# Mutating an antibody against a helix-hairpin-helix protein

The surface covered by this antibody Fv consisted of short helical stretches and the loops between them, with acidic and polar side chains, a few hydrophobic ones and a lysine on a loop. It belonged to a helix-hairpin-helix domain-containing protein from Ectothiorhodospiraceae. All structures and effects described here were predicted by computer, and none was checked at the bench.

Target sequence: MITELGRSAWKGLACVLLLALTTTMAQAQDATVDINTASADELAQIIIGVGIKKAQAIVEWREQNGSFSSIDELVQVKGIGIKTVDKNRDRLRASPSSADDANTEASSGTSN

Starting antibody: VH: EVQLVESGGGLVQPGGSLRLSCAASGFTFSSYQMHWVRQAPGKGLEWVGLIYPDDGDTIYDPKFQDRATISADNSKNTAYLQMNSLRAEDTAVYYCARGGPKTAKYWGQGTLVTVSS VL: DIQMTQSPSSLSASVGDRVTITCRASRDIYKFLNWYQQKPGKAPKVLIYYTDKLAEGVPSRFSGSGSGTDYTLTISSLQPEDFATYYCLQYLEPPYTFGQGTKVEIK

Numbering runs sequentially along each chain. Antibody residues are marked VH or VL, and unmarked residues belong to the target. Each mutant was built on the best design so far, called the template, and compared with it.

## VL F32 and the loop at K78

The first mutation was F to I at position 32 of VL, in CDR-L1, where the phenyl ring lay against the target's helical residues D72, E73, V75 and Q76. If this change were made, binding would probably be about the same. VL I32 kept only D72, and the antibody shifted. VH P101 left Q76, while VH Y32 reached Q64, VL Y30 reached R89 and VL Y50 settled against S70. These gains may have offset the lost packing. The template was retained.

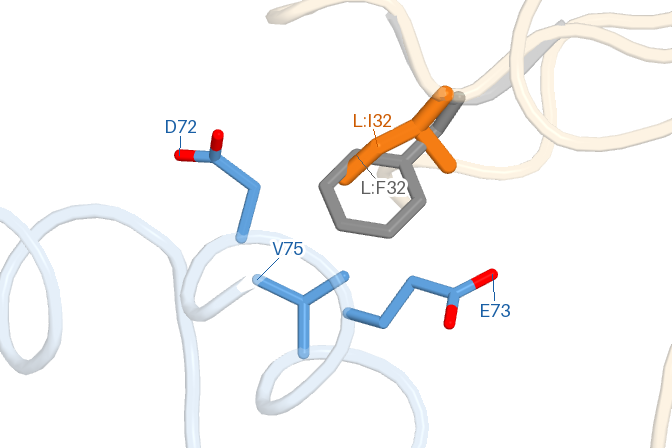
VL F to I at position 32 beside D72, E73 and V75, with the old side chain gray, the new one orange and target residues blue. Throughout, dashed lines are the polar contacts of just the one model drawn; some don't hold up in repeat predictions, and the text doesn't count them.

The next mutant combined Y to E at position 52 of VH with the same F to I at position 32 of VL. VH Y52, in CDR-H2, had rested against K78, and VL F32 against the helix. Upon these mutations, the complex was predicted to form less readily, and no reliable binding arrangement emerged. Since the isoleucine alone had been tolerated, suspicion fell on the glutamate. Its charge complemented lysine, but it offered no ring for the long side chain to lie on.

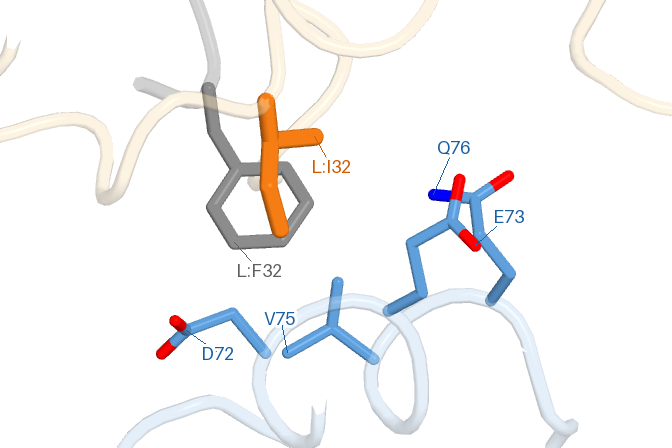
VL F to I at position 32, with target residues D72, E73, V75 and Q76.

Nearby, D to Y at position 57 of VH replaced an aspartate that both touched K78 and formed a salt bridge with it. Against the template, this mutant likely lost on binding. Its position on the target was uncertain, but a reasonable inference was that a neutral ring could not replace the charge pairing.

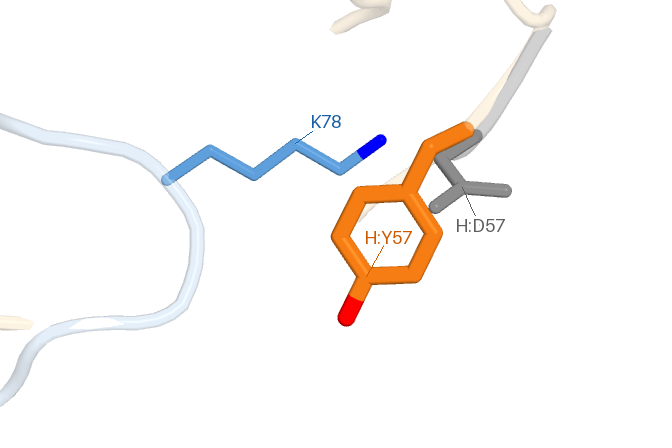
VH D to Y at position 57, with target residue K78.

## Around V75, K78 and I82

In CDR-L3, L to F at position 92 of VL enlarged a side chain that sat against V75. If this mutation were made, binding would probably be severely compromised. The modelled antibody found no dependable placement. Both side chains were hydrophobic, so the larger, rigid ring may simply have fitted poorly beside the valine.

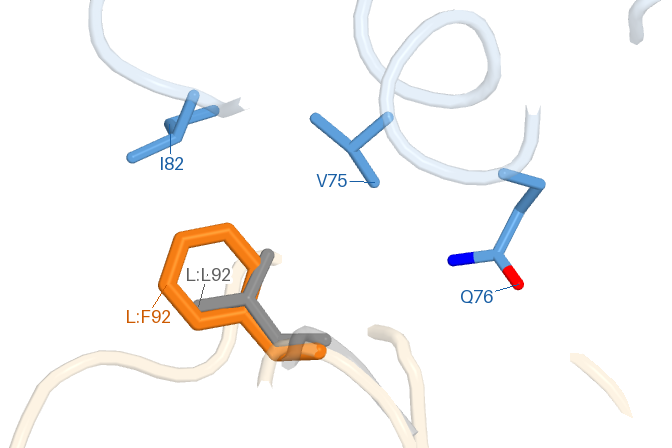
VL L to F at position 92, with target residues V75, Q76 and I82.

Y to H at position 52 of VH changed the ring lying against K78. Upon this mutation, the complex was predicted to form far less readily, and its geometry was left unresolved. Histidine's smaller, more polar ring was probably a poor surface for the lysine's hydrocarbon chain and positive tip.

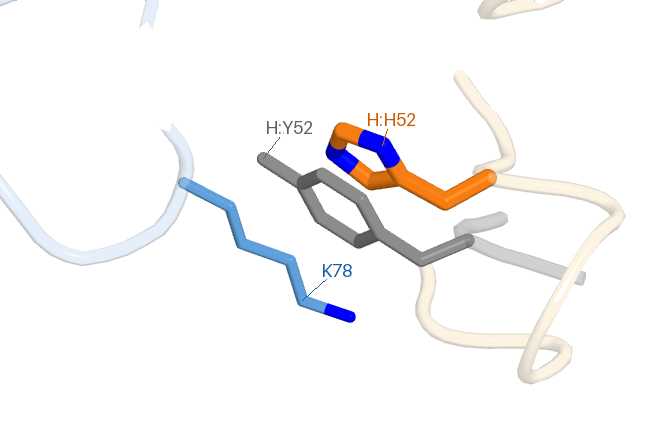
VH Y to H at position 52, with target residue K78.

Two VL mutations followed together, Y to E at position 30 and K to Q at position 53. VL Y30 had covered D72 and I82, whereas VL K53 only grazed S69. Against the template, the pair likely lost on binding by a wide margin. No trustworthy contacts could be assigned. Removing a ring from I82 and putting a negative charge near D72 was a plausible cause, although neither mutation was tried alone.

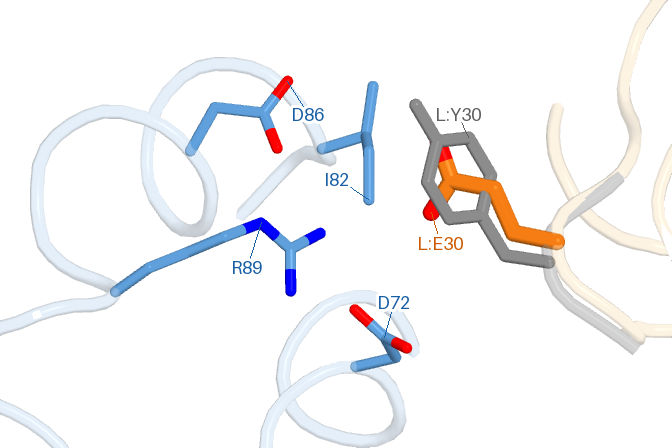
VL Y to E at position 30, with target residues D72, I82, D86 and R89.

Another mutant paired Y to K at position 30 of VL with L to F at position 92 of VL, altering the contacts with D72 and I82 and with V75, respectively. If both were made, binding would probably be greatly weakened. The prediction did not settle on a bound orientation. The phenylalanine had been very damaging by itself, so this result said little about the lysine.

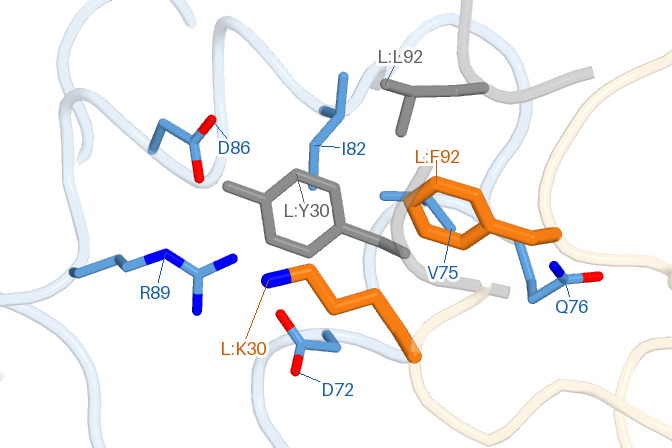
VL Y to K at position 30 and L to F at position 92, with target residues D72, V75, Q76, I82, D86 and R89.

Y to W at position 52 of VH placed a larger ring where tyrosine had met K78. Upon this mutation, the complex was expected to form about as readily. VH W52 still lay against K78, although VH K102 lost touch with W61. Taken with glutamate and histidine, this suggested that the lysine needed a broad aromatic face, which either tyrosine or tryptophan could supply. The template kept its tyrosine.

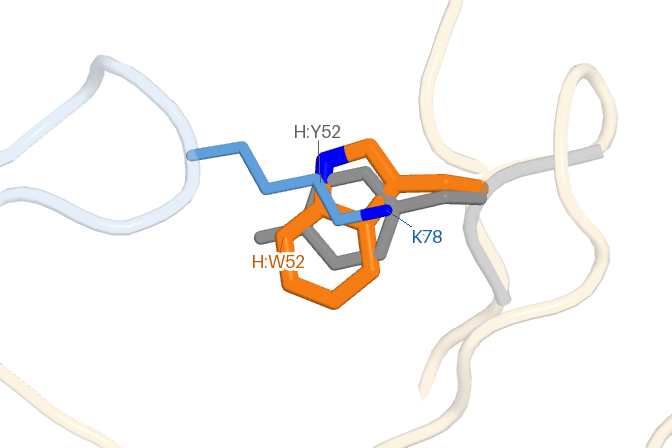
VH Y to W at position 52, with target residue K78.

## Polar contacts from S69 to K78

Y to F at position 50 of VL was combined with Y to W at position 91 of VL. VL Y50, in CDR-L2, had leaned on S69 and E73 and hydrogen-bonded to S70. VL Y91 had lain against Q76 and bonded to it through the backbone. Against the template, this mutant likely lost heavily on binding, and it could not be placed with confidence. Extra bulk beside Q76 or a ring stripped of its hydroxyl might have been responsible, but the two could not be separated.

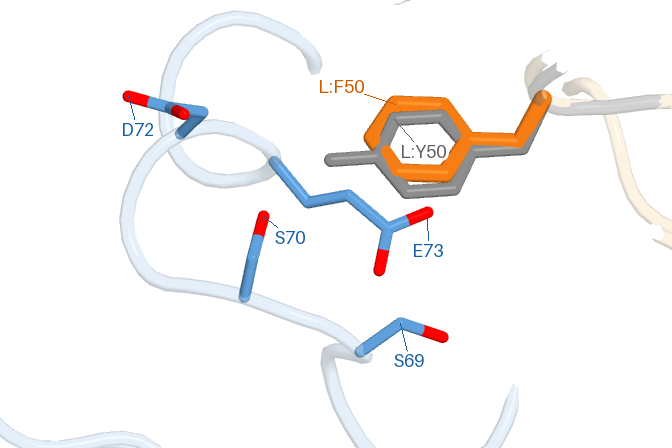
VL Y to F at position 50, with target residues S69, S70, D72 and E73.

D to W at position 55 of VH removed the other aspartate that formed a salt bridge with K78. If this mutation were made, binding would probably be badly impaired. No convincing bound structure was obtained. As at VH position 57, the loss of negative charge was a likely reason, perhaps compounded by the bulk of the ring.

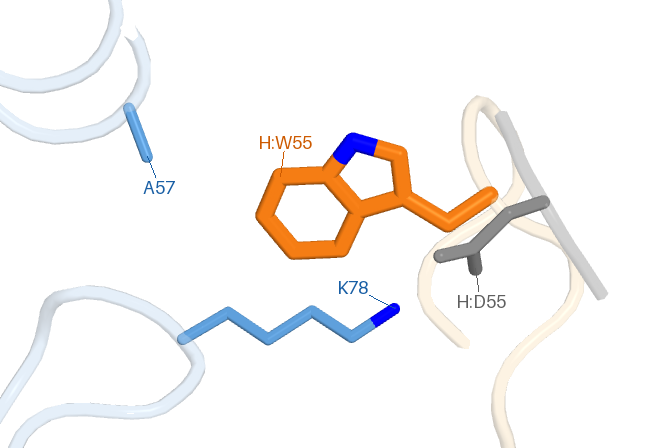
VH D to W at position 55, with target residues A57 and K78.

Both CDR-L1 rings were then replaced, by Y to N at position 30 and F to R at position 32 of VL. Between them, they had covered D72, E73, V75, Q76 and I82. Upon these mutations, the complex was predicted to form much less readily, with no well-defined arrangement. Arginine might have paired with the acidic residues, but two polar side chains probably covered V75 and I82 poorly. Their separate effects remained unknown.

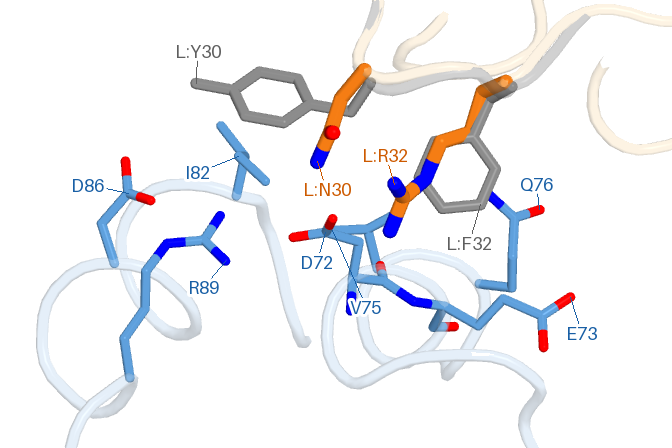
VL Y to N at position 30 and F to R at position 32, with target residues D72, E73, V75, Q76, I82, D86 and R89.

## The edge at Q64, N65 and S69

F to Y at position 27 of VH came with Y to Q at position 50 of VL. VH F27, in CDR-H1, had no lasting target contact, while VL Y50 touched S69, S70 and E73. Against the template, this mutant likely won on binding. The antibody shifted, VL Q50 hydrogen-bonded to S69, and VH Y27 made no persistent contact. A flexible amide may have suited this serine-rich edge, though an indirect contribution from VH Y27 could not be excluded. Both mutations entered the template.

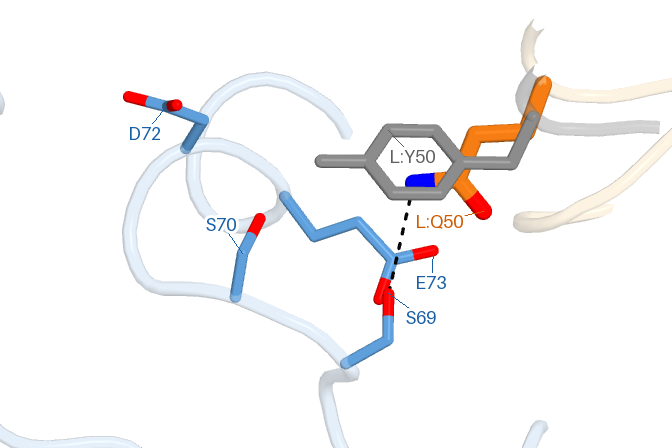
VL Y to Q at position 50, with target residues S69, S70, D72 and E73.

In CDR-H3, G to N at position 100 and K to L at position 105 of VH replaced two residues that had not consistently touched the target. If both were made, binding would probably be improved. In the shifted complex, VH N100 hydrogen-bonded to N65, while VH L105 had no regular partner. VH K102 gained contact with N65 and a hydrogen bond to S69, and VH P101 moved off N65. The added polar contacts offered a possible explanation, but neither mutation could be credited alone. Both were carried forward.

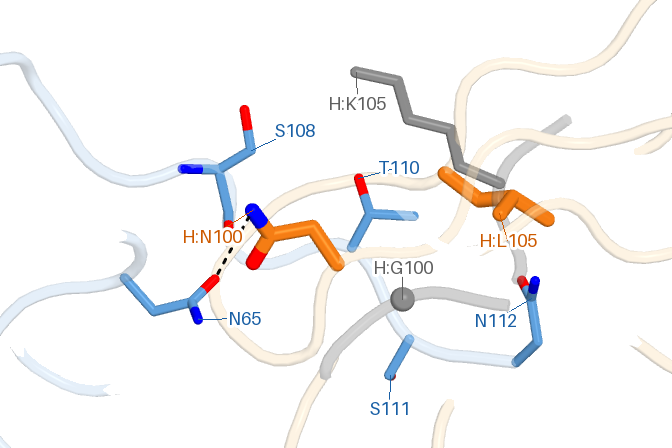
VH G to N at position 100 and K to L at position 105, with target residues N65, S108, T110, S111 and N112.

In the same loop, A to G at position 104 of VH removed a methyl group that had no stable target contact. Upon this mutation, the complex was predicted to form more readily. The glycine had no such contact either, but the antibody shifted again: VH P101 returned to N65, and VH K102 gave up its bond to S69. These contacts did not clearly explain the gain, which may have come from greater backbone freedom. The glycine joined the template.

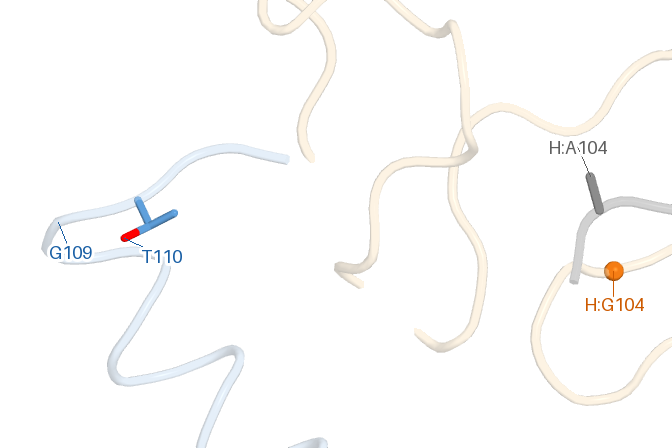
VH A to G at position 104, with target residues G109 and T110.

S to N at position 31 of VH was paired with F to L at position 32 of VL. VH S31 had made a backbone hydrogen bond to Q64, and VL F32 still covered D72, E73, V75 and Q76. Against the template, this mutant likely tied on binding. VH N31 kept the bond, as suited a backbone interaction, whereas VL L32 only brushed D72, E73 and V75. VH K102 regained its bond to S69 and VL Y30 reached R89, perhaps compensating. Neither mutation was kept.

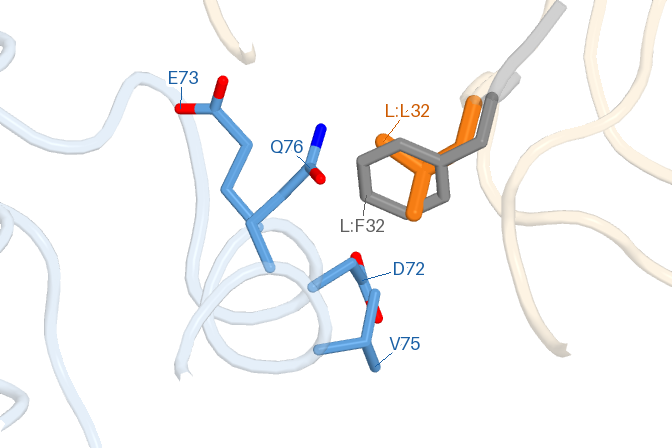
VL F to L at position 32, with target residues D72, E73, V75 and Q76.

## The interface as a whole

The best design carried VH Y27, N100, G104 and L105, together with VL Q50. It was predicted to bind far better than the starting antibody, and its interface was modelled with confidence.

Final antibody: VH: EVQLVESGGGLVQPGGSLRLSCAASGYTFSSYQMHWVRQAPGKGLEWVGLIYPDDGDTIYDPKFQDRATISADNSKNTAYLQMNSLRAEDTAVYYCARGNPKTGLYWGQGTLVTVSS VL: DIQMTQSPSSLSASVGDRVTITCRASRDIYKFLNWYQQKPGKAPKVLIYQTDKLAEGVPSRFSGSGSGTDYTLTISSLQPEDFATYYCLQYLEPPYTFGQGTKVEIK

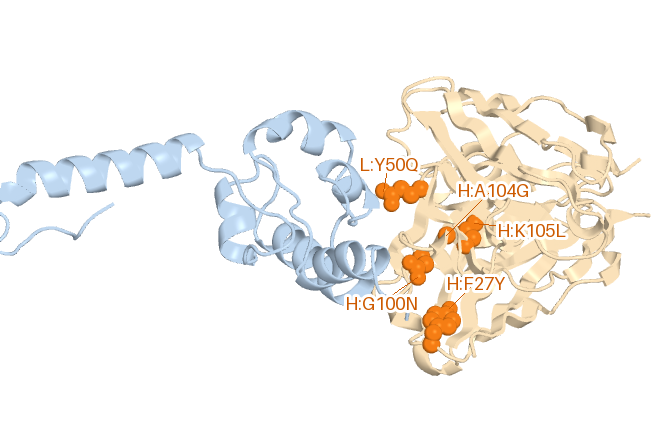
The final complex, with the target pale blue, the antibody pale orange and side chains that differ from the start as orange spheres.

The predictions favored surrounding K78 with aspartates at VH positions 55 and 57 and a broad aromatic ring at VH position 52. On the helical face, they favored leucine at VL position 92 against V75 and a hydrophobic residue at VL position 32, where isoleucine or leucine could stand in for phenylalanine. VL Y30 over I82 and VL Y91 against Q76 appeared worth keeping, although both were changed only in pairs.

Along the polar edge, the favored design bonded to S69 through VL Q50 and to Q64 through a backbone bond at VH S31. VH P101 lay against W61, N65 and Q76, while VH K102 touched W61 and N65, bonded to the S67 backbone and formed a salt bridge with E73. Glycine was preferred to alanine at VH position 104. The bond from VH N100 to N65 was not among the final contacts, so its role remained uncertain.

The predictions argued against trading either CDR-H2 aspartate for a ring, putting histidine or glutamate at VH position 52, crowding V75 with phenylalanine, or replacing both CDR-L1 rings with polar side chains.